An antibody Fv against a molybdopterin synthase sulfur carrier subunit

The surface we are looking at is a stretch of strand flanked by loops, with greasy side chains lying beside a polar turn. It belongs to the molybdopterin synthase sulfur carrier subunit from Verrucomicrobiota, and our binder, an antibody Fv, covers it with both chains. Every structure and every verdict on binding here is computed, and none is measured.

The target: MQITILYFAQLAELAGKTEEQRHVDSSSVEQLYHSLKEDYTFPHSFDAIQVAINHELTPEGRPLQDGDTLTFLPPMTGG

The starting design: VH: QVQLKESGPGLVAPSQSLSITCTVSGFSLTSASVNWVRQPPGKGLEWLGMINLKGNESYNSALKSRLSISKDNSKSQVFLKMNSLHTDDTARYYCARTPIIAADYWGQGTTLTVSS VL: DIQMTQSPASLSASVGETVTITCRASGNIRNVVAWYQQKQGKSPQLLVYYMATLADGVPSRFSGSGSGTQYSLKINSLQPEDFGSYYCQHTYETPYTFGGGTKLEIK

Predicted starting complex, target first:
């Protein structure tokens, strides 16, 4: 399936881009995050980040679907 | 460059229906959600509902039975419909772009008066 | 549904003072809170989102803080252009409710 990934704030700096498309075989958001964390050296564990699917916060999570736009929101440190 | 503009009827009688059109420019409706918010005279902001970039809608729980939001991506238009109007529905109605978790651009709003 | 209780409802302060506006959520919103400024006769404008991220062009005298259910907007060194109304909103889960607002009057 094809997923659009939008990178937010610190994660965009670390990825070197604001947007990316990936083909993924798993519908697991967590598996996708772990792959990106390894690729770009993101410092946050999955339980410390929040996920938005199609620009809506999805706190319960759900399986990815083809054509989803996925955004990872890092924890705020200035709080 | 990003703009949203609401247009509506201005004055409507009680029990009738409201239709407001939000016309957008400078972005695609497939790249951001649009939210509808109203503000009665001298009062605060009330979230009415939204339509996301995939066309899925969500509504204010208290108003859900009277509201309908739809869009036409090719015309860059979002539509708000509200049935069974009351005088309490008198307000300024806004559409706002929500690219991620917050509304970064707002229309100027359009005033609806519900009066006999 | 998560409700936002905003306080104070109104506030008077002098130029140069520091003021704080608070919002309490009826459930944990995990920092997914935004703050808007609305000047009289104008549309709302985004100030802060995701608890503490300033929107583009917003002066650094504005800051957001909080966690869990308690959130604050702080305005340091108040300026004449800061008068108006302020609203918090959560976008953690629908419905995306607003706080009742705070009217800030400059003495």
């Amino acid at each position: 399936m094809q997923i659009t990934i939008l990178y937010f704030a610190q994660l965009a700096e670390l990825a070197g881009k604001t947007e990316e498309q990936r083909h993924v075989d798993s519908s697991s958001v967590e598996q996708l995050y772990h792959s990106l964390k390894e690729d770009y050296t993101f410092p946050h564990s999955f339980d410390a980040i929040q996920v938005a699917i199609n620009h809506e916060l999805t706190p319960e999570g759900r399986p990815l679907q083809d054509g989803d736009t996925l955004t990872f929101l890092p924890p705020m440190t200035g709080g | 460059q990003v703009q949203l503009k609401e247009s509506g009827p201005g004055l409507v009688a009680p029990s009738q229906s409201l239709s407001i059109t939000c016309t957008v420019s400078g972005f695609s409706l497939t790249s951001a959600s649009v939210n509808w918010v109203r503000q009665p005279p001298g009062k605060g902001l009330e979230w009415l509902g939204m339509i996301n970039l995939k066309g899925n809608e969500s509504y204010n729980s208290a108003l859900k039975s009277r509201l309908s939001i739809s869009k036409d991506n090719s015309k860059s238009q979002v539509f708000l419909k509200m049935n069974s109007l009351h005088t309490d529905d008198t307000a300024r109605y806004y559409c706002a772009r929500t690219p991620i978790i917050a509304a970064d651009y707002w229309g100027q709003g359009t005033t609806l008066t519900v009066s006999s | 549904d998560i409700q936002m209780t905003q306080s104070p409802a109104s506030l008077s302060a002098s130029v140069g003072e520091t003021v704080t506006i608070t919002c309490r959520a009826s459930g944990n919103i995990r920092n997914v809170v935004a703050w808007y400024q609305q000047k009289q006769g104008k549309s709302p404008q985004l100030l802060v989102y995701y608890m503490a991220t300033l929107a583009d062009g917003v002066p650094s005298r504005f800051s957001g803080s909080g966690s869990g259910t308690q959130y604050s907007l702080k305005i340091n060194s108040l300026q004449p252009e800061d008068f108006g109304s302020y609203y918090c909103q959560h976008t953690y889960e629908t419905p995306y409710t607003f706080g009742g607002g705070t009217k800030l009057e400059i003495k």

Binder residues carry H: for the heavy chain or L: for the light, numbered sequentially along each chain, and unprefixed residues are the target's. At the outset, CDR-H1 and CDR-H2 meet the turn at N54, H55 and E56, while CDR-H3 reaches F8, L57, T71 and L73. The light chain covers F8, Q50, L57, P59 and the stretch from L73 to M76. Each variant is made from the working design, the best so far, and compared with it.

Variant 1. Status of L:T53->V + L:T91->F: predicted affinity improves over the working design. Position L:53 in CDR-L2 grazes M76, and L:91 in CDR-L3 grazes L57, both before and after. Nearby, L:Y92 gains contact with L57, while H:I100 loses F8. Trading hydroxyls for hydrocarbon plausibly suits these greasy neighbours, but we cannot divide the credit between the changes. Both go forward.

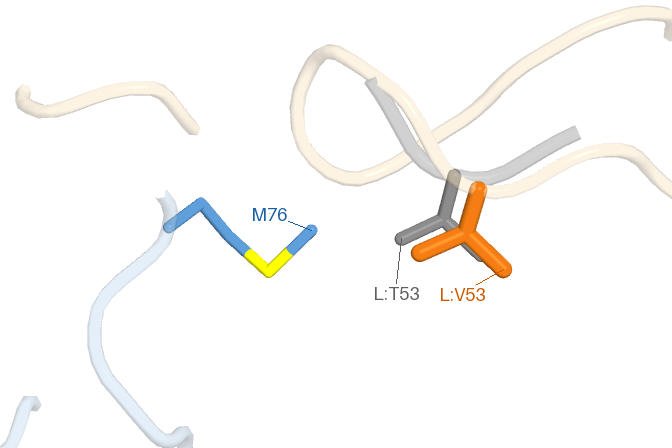
L:T53->V beside M76, with the old side chain in gray, the new one in orange and the target in blue. These views use one predicted model apiece and draw its polar contacts as dashes; only those that persist from model to model count as bonds in the text.

Variant 2. Introduced into the binder, L:Y96->L lowers the predicted affinity. This CDR-L3 tyrosine only brushes E56, and leucine makes no steady contact with the target. So faint a contact explains little, though the ring may also support the neighbouring loops. We keep tyrosine.

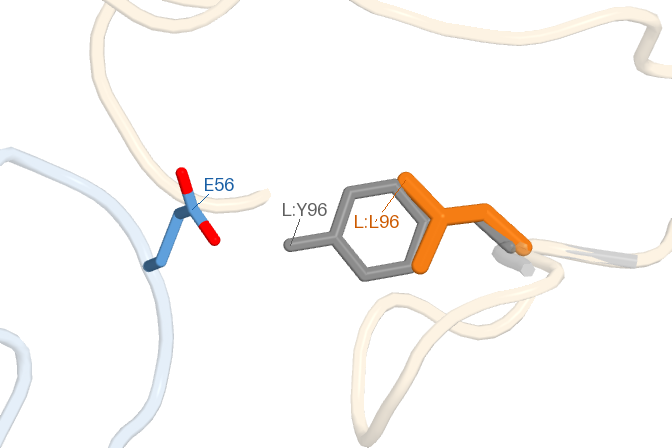
L:Y96->L, shown with E56.

Variant 3. The short version for L:N31->L: binding is expected to be worse. In CDR-L1, asparagine just reaches M76, whereas leucine settles against it. That looks like a good hydrophobic match, so the contacts do not account for the loss. Asparagine stays.

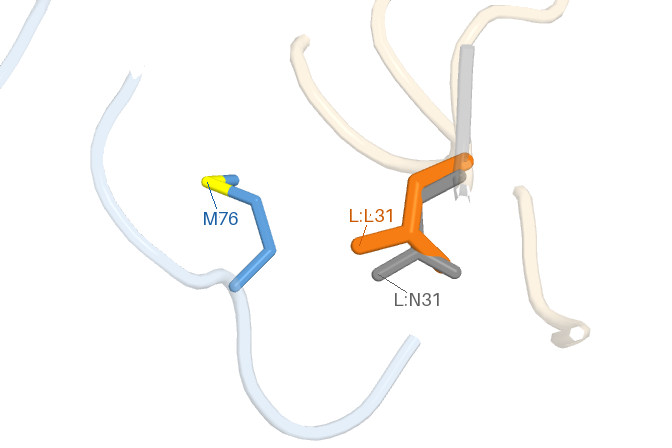
L:N31->L next to M76.

Variant 4. The binder bearing L:Y50->K is predicted to underperform the working design by a wide margin. This CDR-L2 tyrosine lies against F8, L73 and M76, and hydrogen-bonds to Q50 and the backbone of P74. With lysine, no reliable bound arrangement emerges. Presumably a flexible, charged chain cannot replace a ring that fills a greasy site and holds a hydroxyl in position. We keep tyrosine.

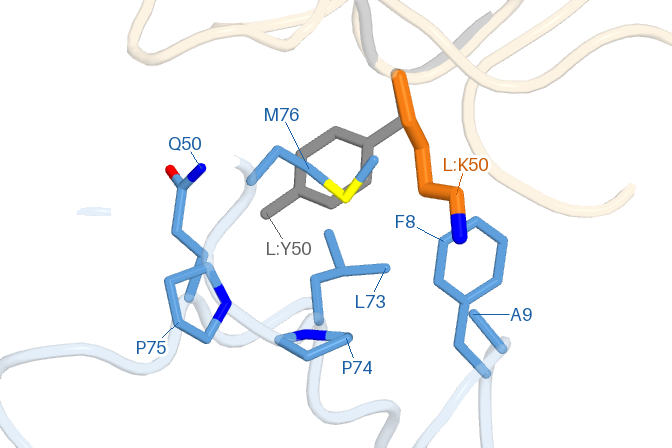
L:Y50->K laid onto the earlier design's pose, with F8, Q50, L73, P74 and M76 among the residues drawn.

Variant 5. Status of H:A102->R: computed affinity rises above that of the working design. Alanine in this CDR-H3 position has no lasting target contact, while arginine just reaches F8, and H:I100 gains contact with H55. Arginine can interact favorably with an aromatic ring, but the touch is so light that a shift in the loop is just as plausible a cause. The change goes forward.

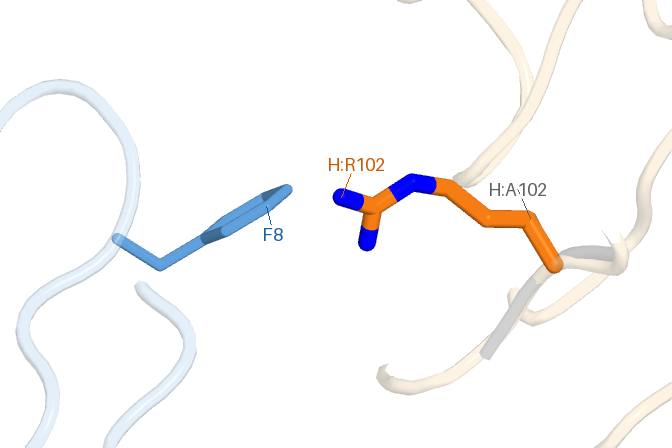
H:A102->R near F8.

Variant 6. With H:P99->Y introduced, modelled affinity improves. Proline, in CDR-H3, offers a backbone hydrogen bond to H55; tyrosine gives that up and rests against both H55 and L6. Around it, H:I100 gains L6 and loses A52, the H:S31 backbone bonds to H55, and H:L53 leaves H55. H:K54 exchanges its bond to the G67 backbone for a salt bridge with D68. The ring probably helps by covering more surface, although the wider rearrangement may contribute. We carry it forward.

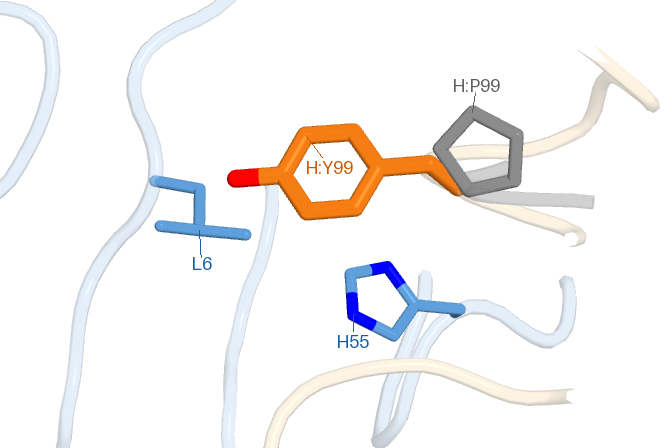
H:P99->Y with L6 and H55.

Variant 7. The short version for H:A32->L: no real change in predicted binding. Leucine turns a glancing contact between CDR-H1 and H55 into a firmer one, while H:K54 loses its contact with N54. The two may offset each other, or neither may matter much. Alanine stays.

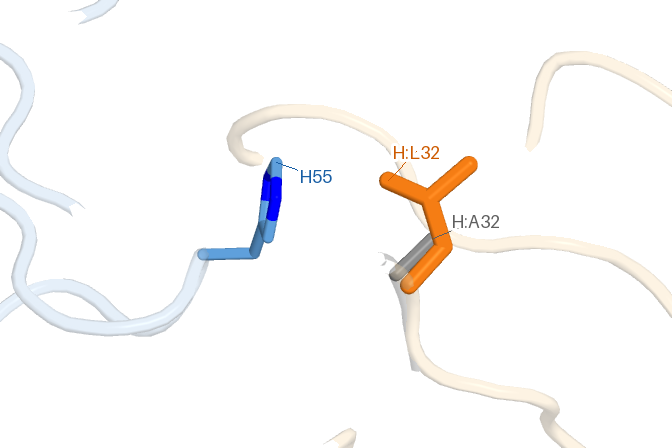
H:A32->L beside H55.

Variant 8. The binder bearing H:L53->S falls behind the working design in the prediction. Leucine in CDR-H2 leans on N54, and serine hardly reaches it. Even a polar target residue offers surface to cover, and serine seems too short to do so. We keep leucine.

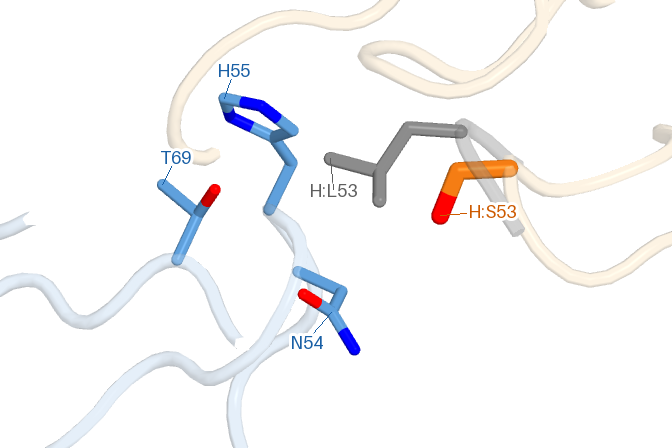
H:L53->S with N54, H55 and T69.

Variant 9. Status of L:Y92->P: predicted affinity drops far below that of the working design. The CDR-L3 tyrosine spans L57 and P59, whereas proline loses P59 and only skims L57. Removing the broad ring likely uncovers this hydrophobic patch, and proline may distort the loop as well. Tyrosine stays.

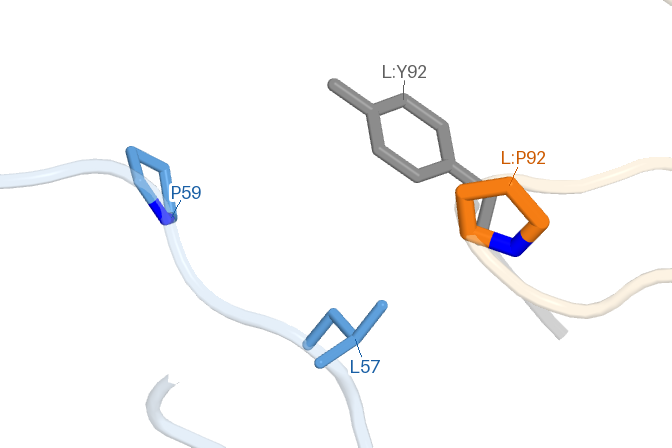
L:Y92->P with L57 and P59.

Variant 10. Introduced into the binder, L:Y50->F compromises the computed affinity. Phenylalanine preserves the contacts with F8, L73 and M76, but cannot hydrogen-bond to Q50 or the P74 backbone. Since only the hydroxyl is removed, we can infer that those bonds matter. The penalty is milder than with lysine, suggesting that the ring contributes too. We keep tyrosine.

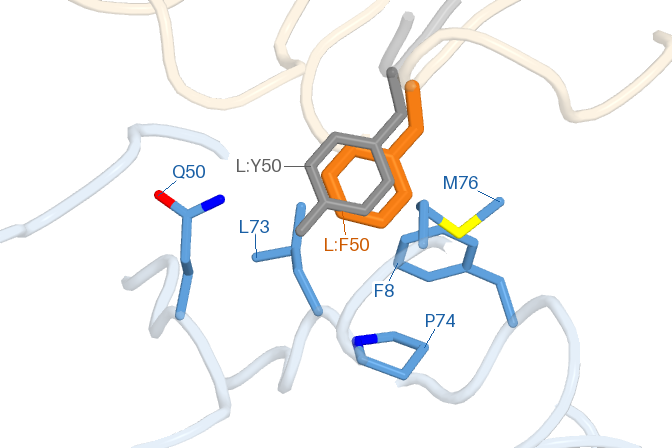
L:Y50->F among F8, Q50, L73, P74 and M76.

Variant 11. The short version for H:S31->A: binding is expected to stay about the same. This CDR-H1 residue bonds to H55 through its own backbone, which alanine does equally well. The serine hydroxyl appears dispensable, but with nothing gained, the working design stands.

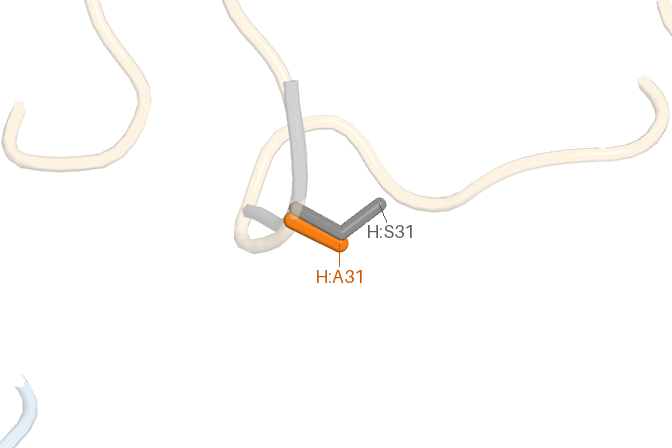
H:S31->A, with no target residue close enough to be drawn.

Variant 12. The binder bearing H:S33->N is predicted to outperform the working design. Serine in CDR-H1 sits at the fringe of N54 and H55. Asparagine hydrogen-bonds to the N54 backbone and nestles against H55, although H:K54 loses contact with N54. Its amide seems to have just the reach needed for this polar turn. The change goes forward.

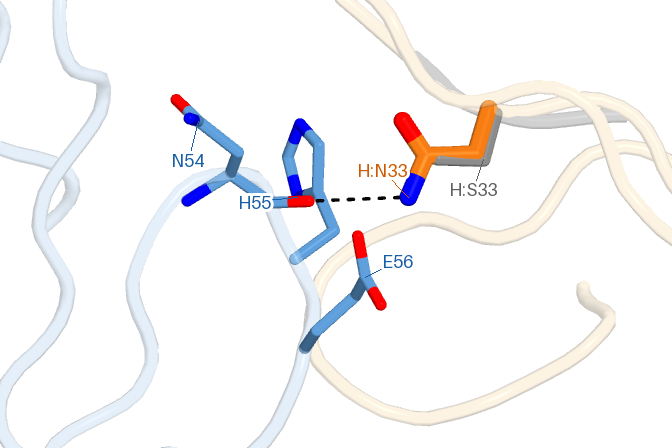
H:S33->N with N54, H55 and E56.

Variant 13. Status of H:A32->P: modelled affinity is about level with the working design. Proline, like alanine, only grazes H55. Elsewhere, L:Y50 gains contact with P74, and H:K54 sits less snugly against D68. Taken with the leucine result, this suggests a tolerant position. Alanine remains.

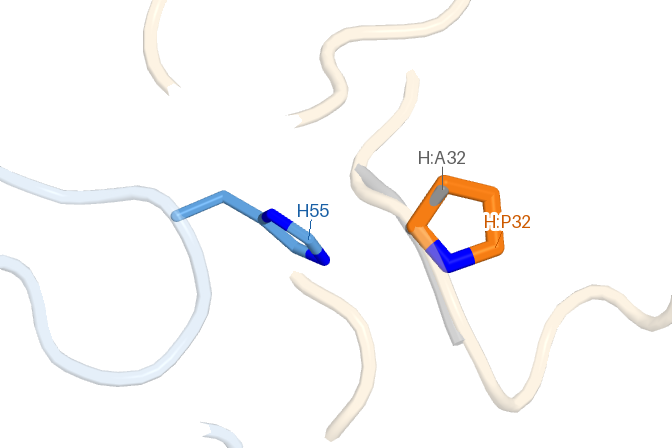
H:A32->P beside H55.

Variant 14. Introduced together, H:Y99->G + L:Y50->T sharply reduce the predicted affinity. No dependable pose is found, so we have no new contacts to read. One change removes the ring covering L6 and H55; the other removes the ring at F8, L73 and M76, along with its hydrogen-bonding hydroxyl. Either could be costly, and this pair cannot tell us their shares. Both tyrosines stay.

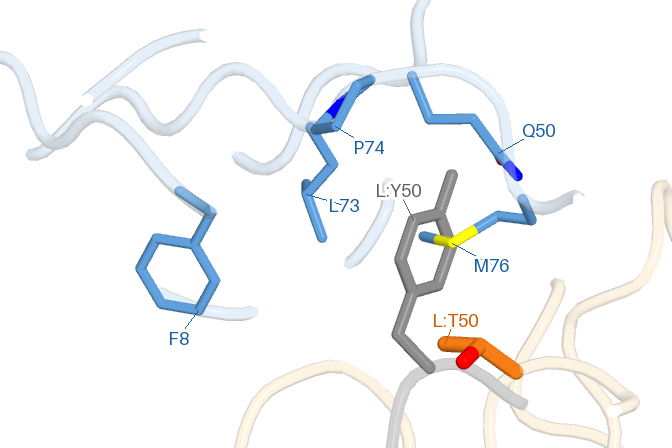
L:Y50->T with F8, Q50, L73, P74 and M76.

Variant 15. The short version for L:Y92->F: predicted binding is essentially unchanged. Phenylalanine covers L57 and P59 just as tyrosine does. Compare L:50, where the same substitution removes hydrogen bonds: here the ring alone appears to do the job. With no gain, we retain tyrosine.

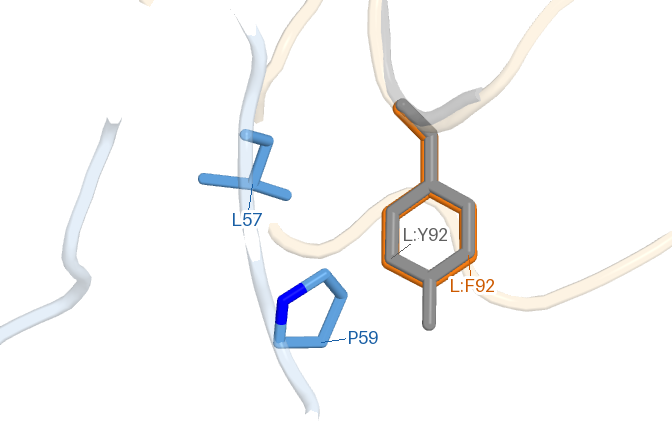
L:Y92->F with L57 and P59.

Variant 16. The binder bearing H:I101->F is computed to underperform the working design. Isoleucine in CDR-H3 rests on L73, and phenylalanine adds A52, E56 and L57. Meanwhile H:K54 gains N54, moves away from the like-charged R62 and loses its close fit with D68. The broader contact does not pay, perhaps because the ring crowds the middle of the interface and displaces its neighbours. Isoleucine stays.

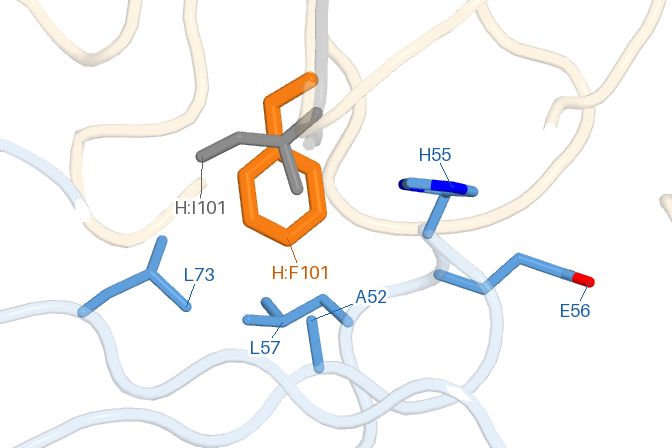
H:I101->F among A52, H55, E56, L57 and L73.

Variant 17. Status of H:S31->H: expected affinity is about the same as for the working design. The backbone bond to H55 survives, and the imidazole adds no contact. As with alanine, the side chain seems to matter little, so we keep serine.

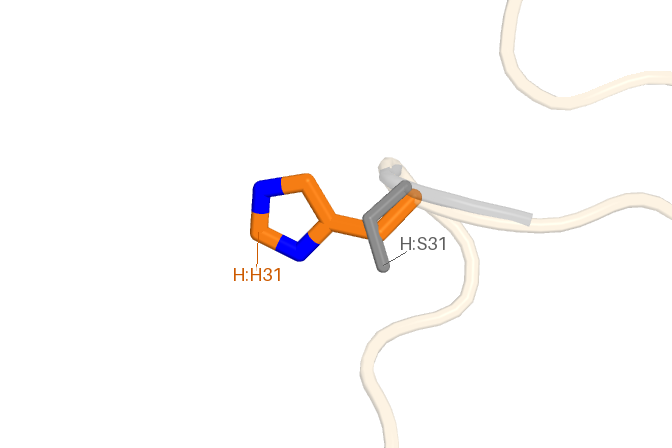
H:S31->H, with no target residue near enough to show.

Variant 18. Introduced into the binder, H:N33->Q weakens the predicted affinity. Glutamine loses the bond to the N54 backbone and merely brushes H55 and E56. H:M50 loses E56, H:K54 eases away from R62 and D68, and L:M51 picks up T77. The amide is the same, but one extra methylene apparently puts it out of register. Asparagine stays.

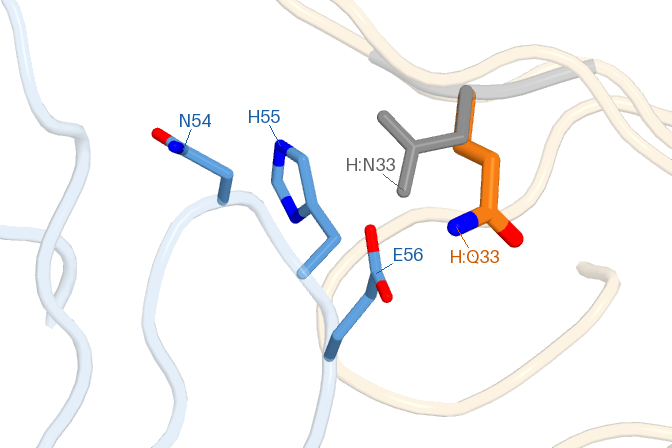
H:N33->Q with N54, H55 and E56.

The best design overall is therefore variant 12, carrying H:S33->N + H:P99->Y + H:A102->R + L:T53->V + L:T91->F. It is predicted to bind far better than the starting design, and its interface is modelled with confidence.

The final design: VH: QVQLKESGPGLVAPSQSLSITCTVSGFSLTSANVNWVRQPPGKGLEWLGMINLKGNESYNSALKSRLSISKDNSKSQVFLKMNSLHTDDTARYYCARTYIIRADYWGQGTTLTVSS VL: DIQMTQSPASLSASVGETVTITCRASGNIRNVVAWYQQKQGKSPQLLVYYMAVLADGVPSRFSGSGSGTQYSLKINSLQPEDFGSYYCQHFYETPYTFGGGTKLEIK

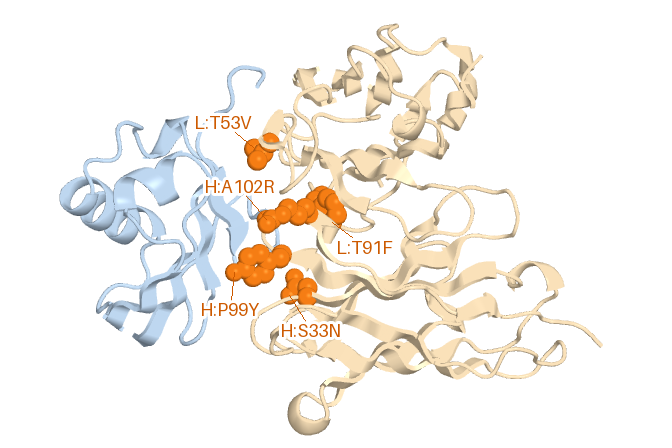
The whole final complex, with the target in pale blue, the binder in pale orange and the side chains that differ from the start as orange spheres.

So what does this target want? The predictions favor aromatic rings at three places. At L:50 they favor tyrosine, with its ring against F8, L73 and M76 and its hydroxyl serving Q50 and the P74 backbone. At L:92, either tyrosine or phenylalanine covers L57 and P59. At H:99, tyrosine bridges L6 and H55. Between these rings, the favored design places H:I100 over L6, F8 and T71, and H:I101 against L73.

At the polar turn, the predictions favor precise reach: asparagine at H:33 for the N54 backbone, and leucine at H:53 to cover that residue. H:N52 bonds to E56 and H:K54 pairs with D68, though neither is tested directly. Arginine is preferred to alanine at H:102, and L:V53 and L:F91 are favored as a pair, while H:31 and H:32 tolerate the substitutions tried.

The predictions argue against stripping the ring or hydroxyl from L:50, putting proline at L:92, shrinking H:53, lengthening H:N33 or enlarging H:101 to phenylalanine. They also disfavor leucine at L:31 and L:96. On this surface, they favor a side chain that fits its site over one that simply touches more of the target.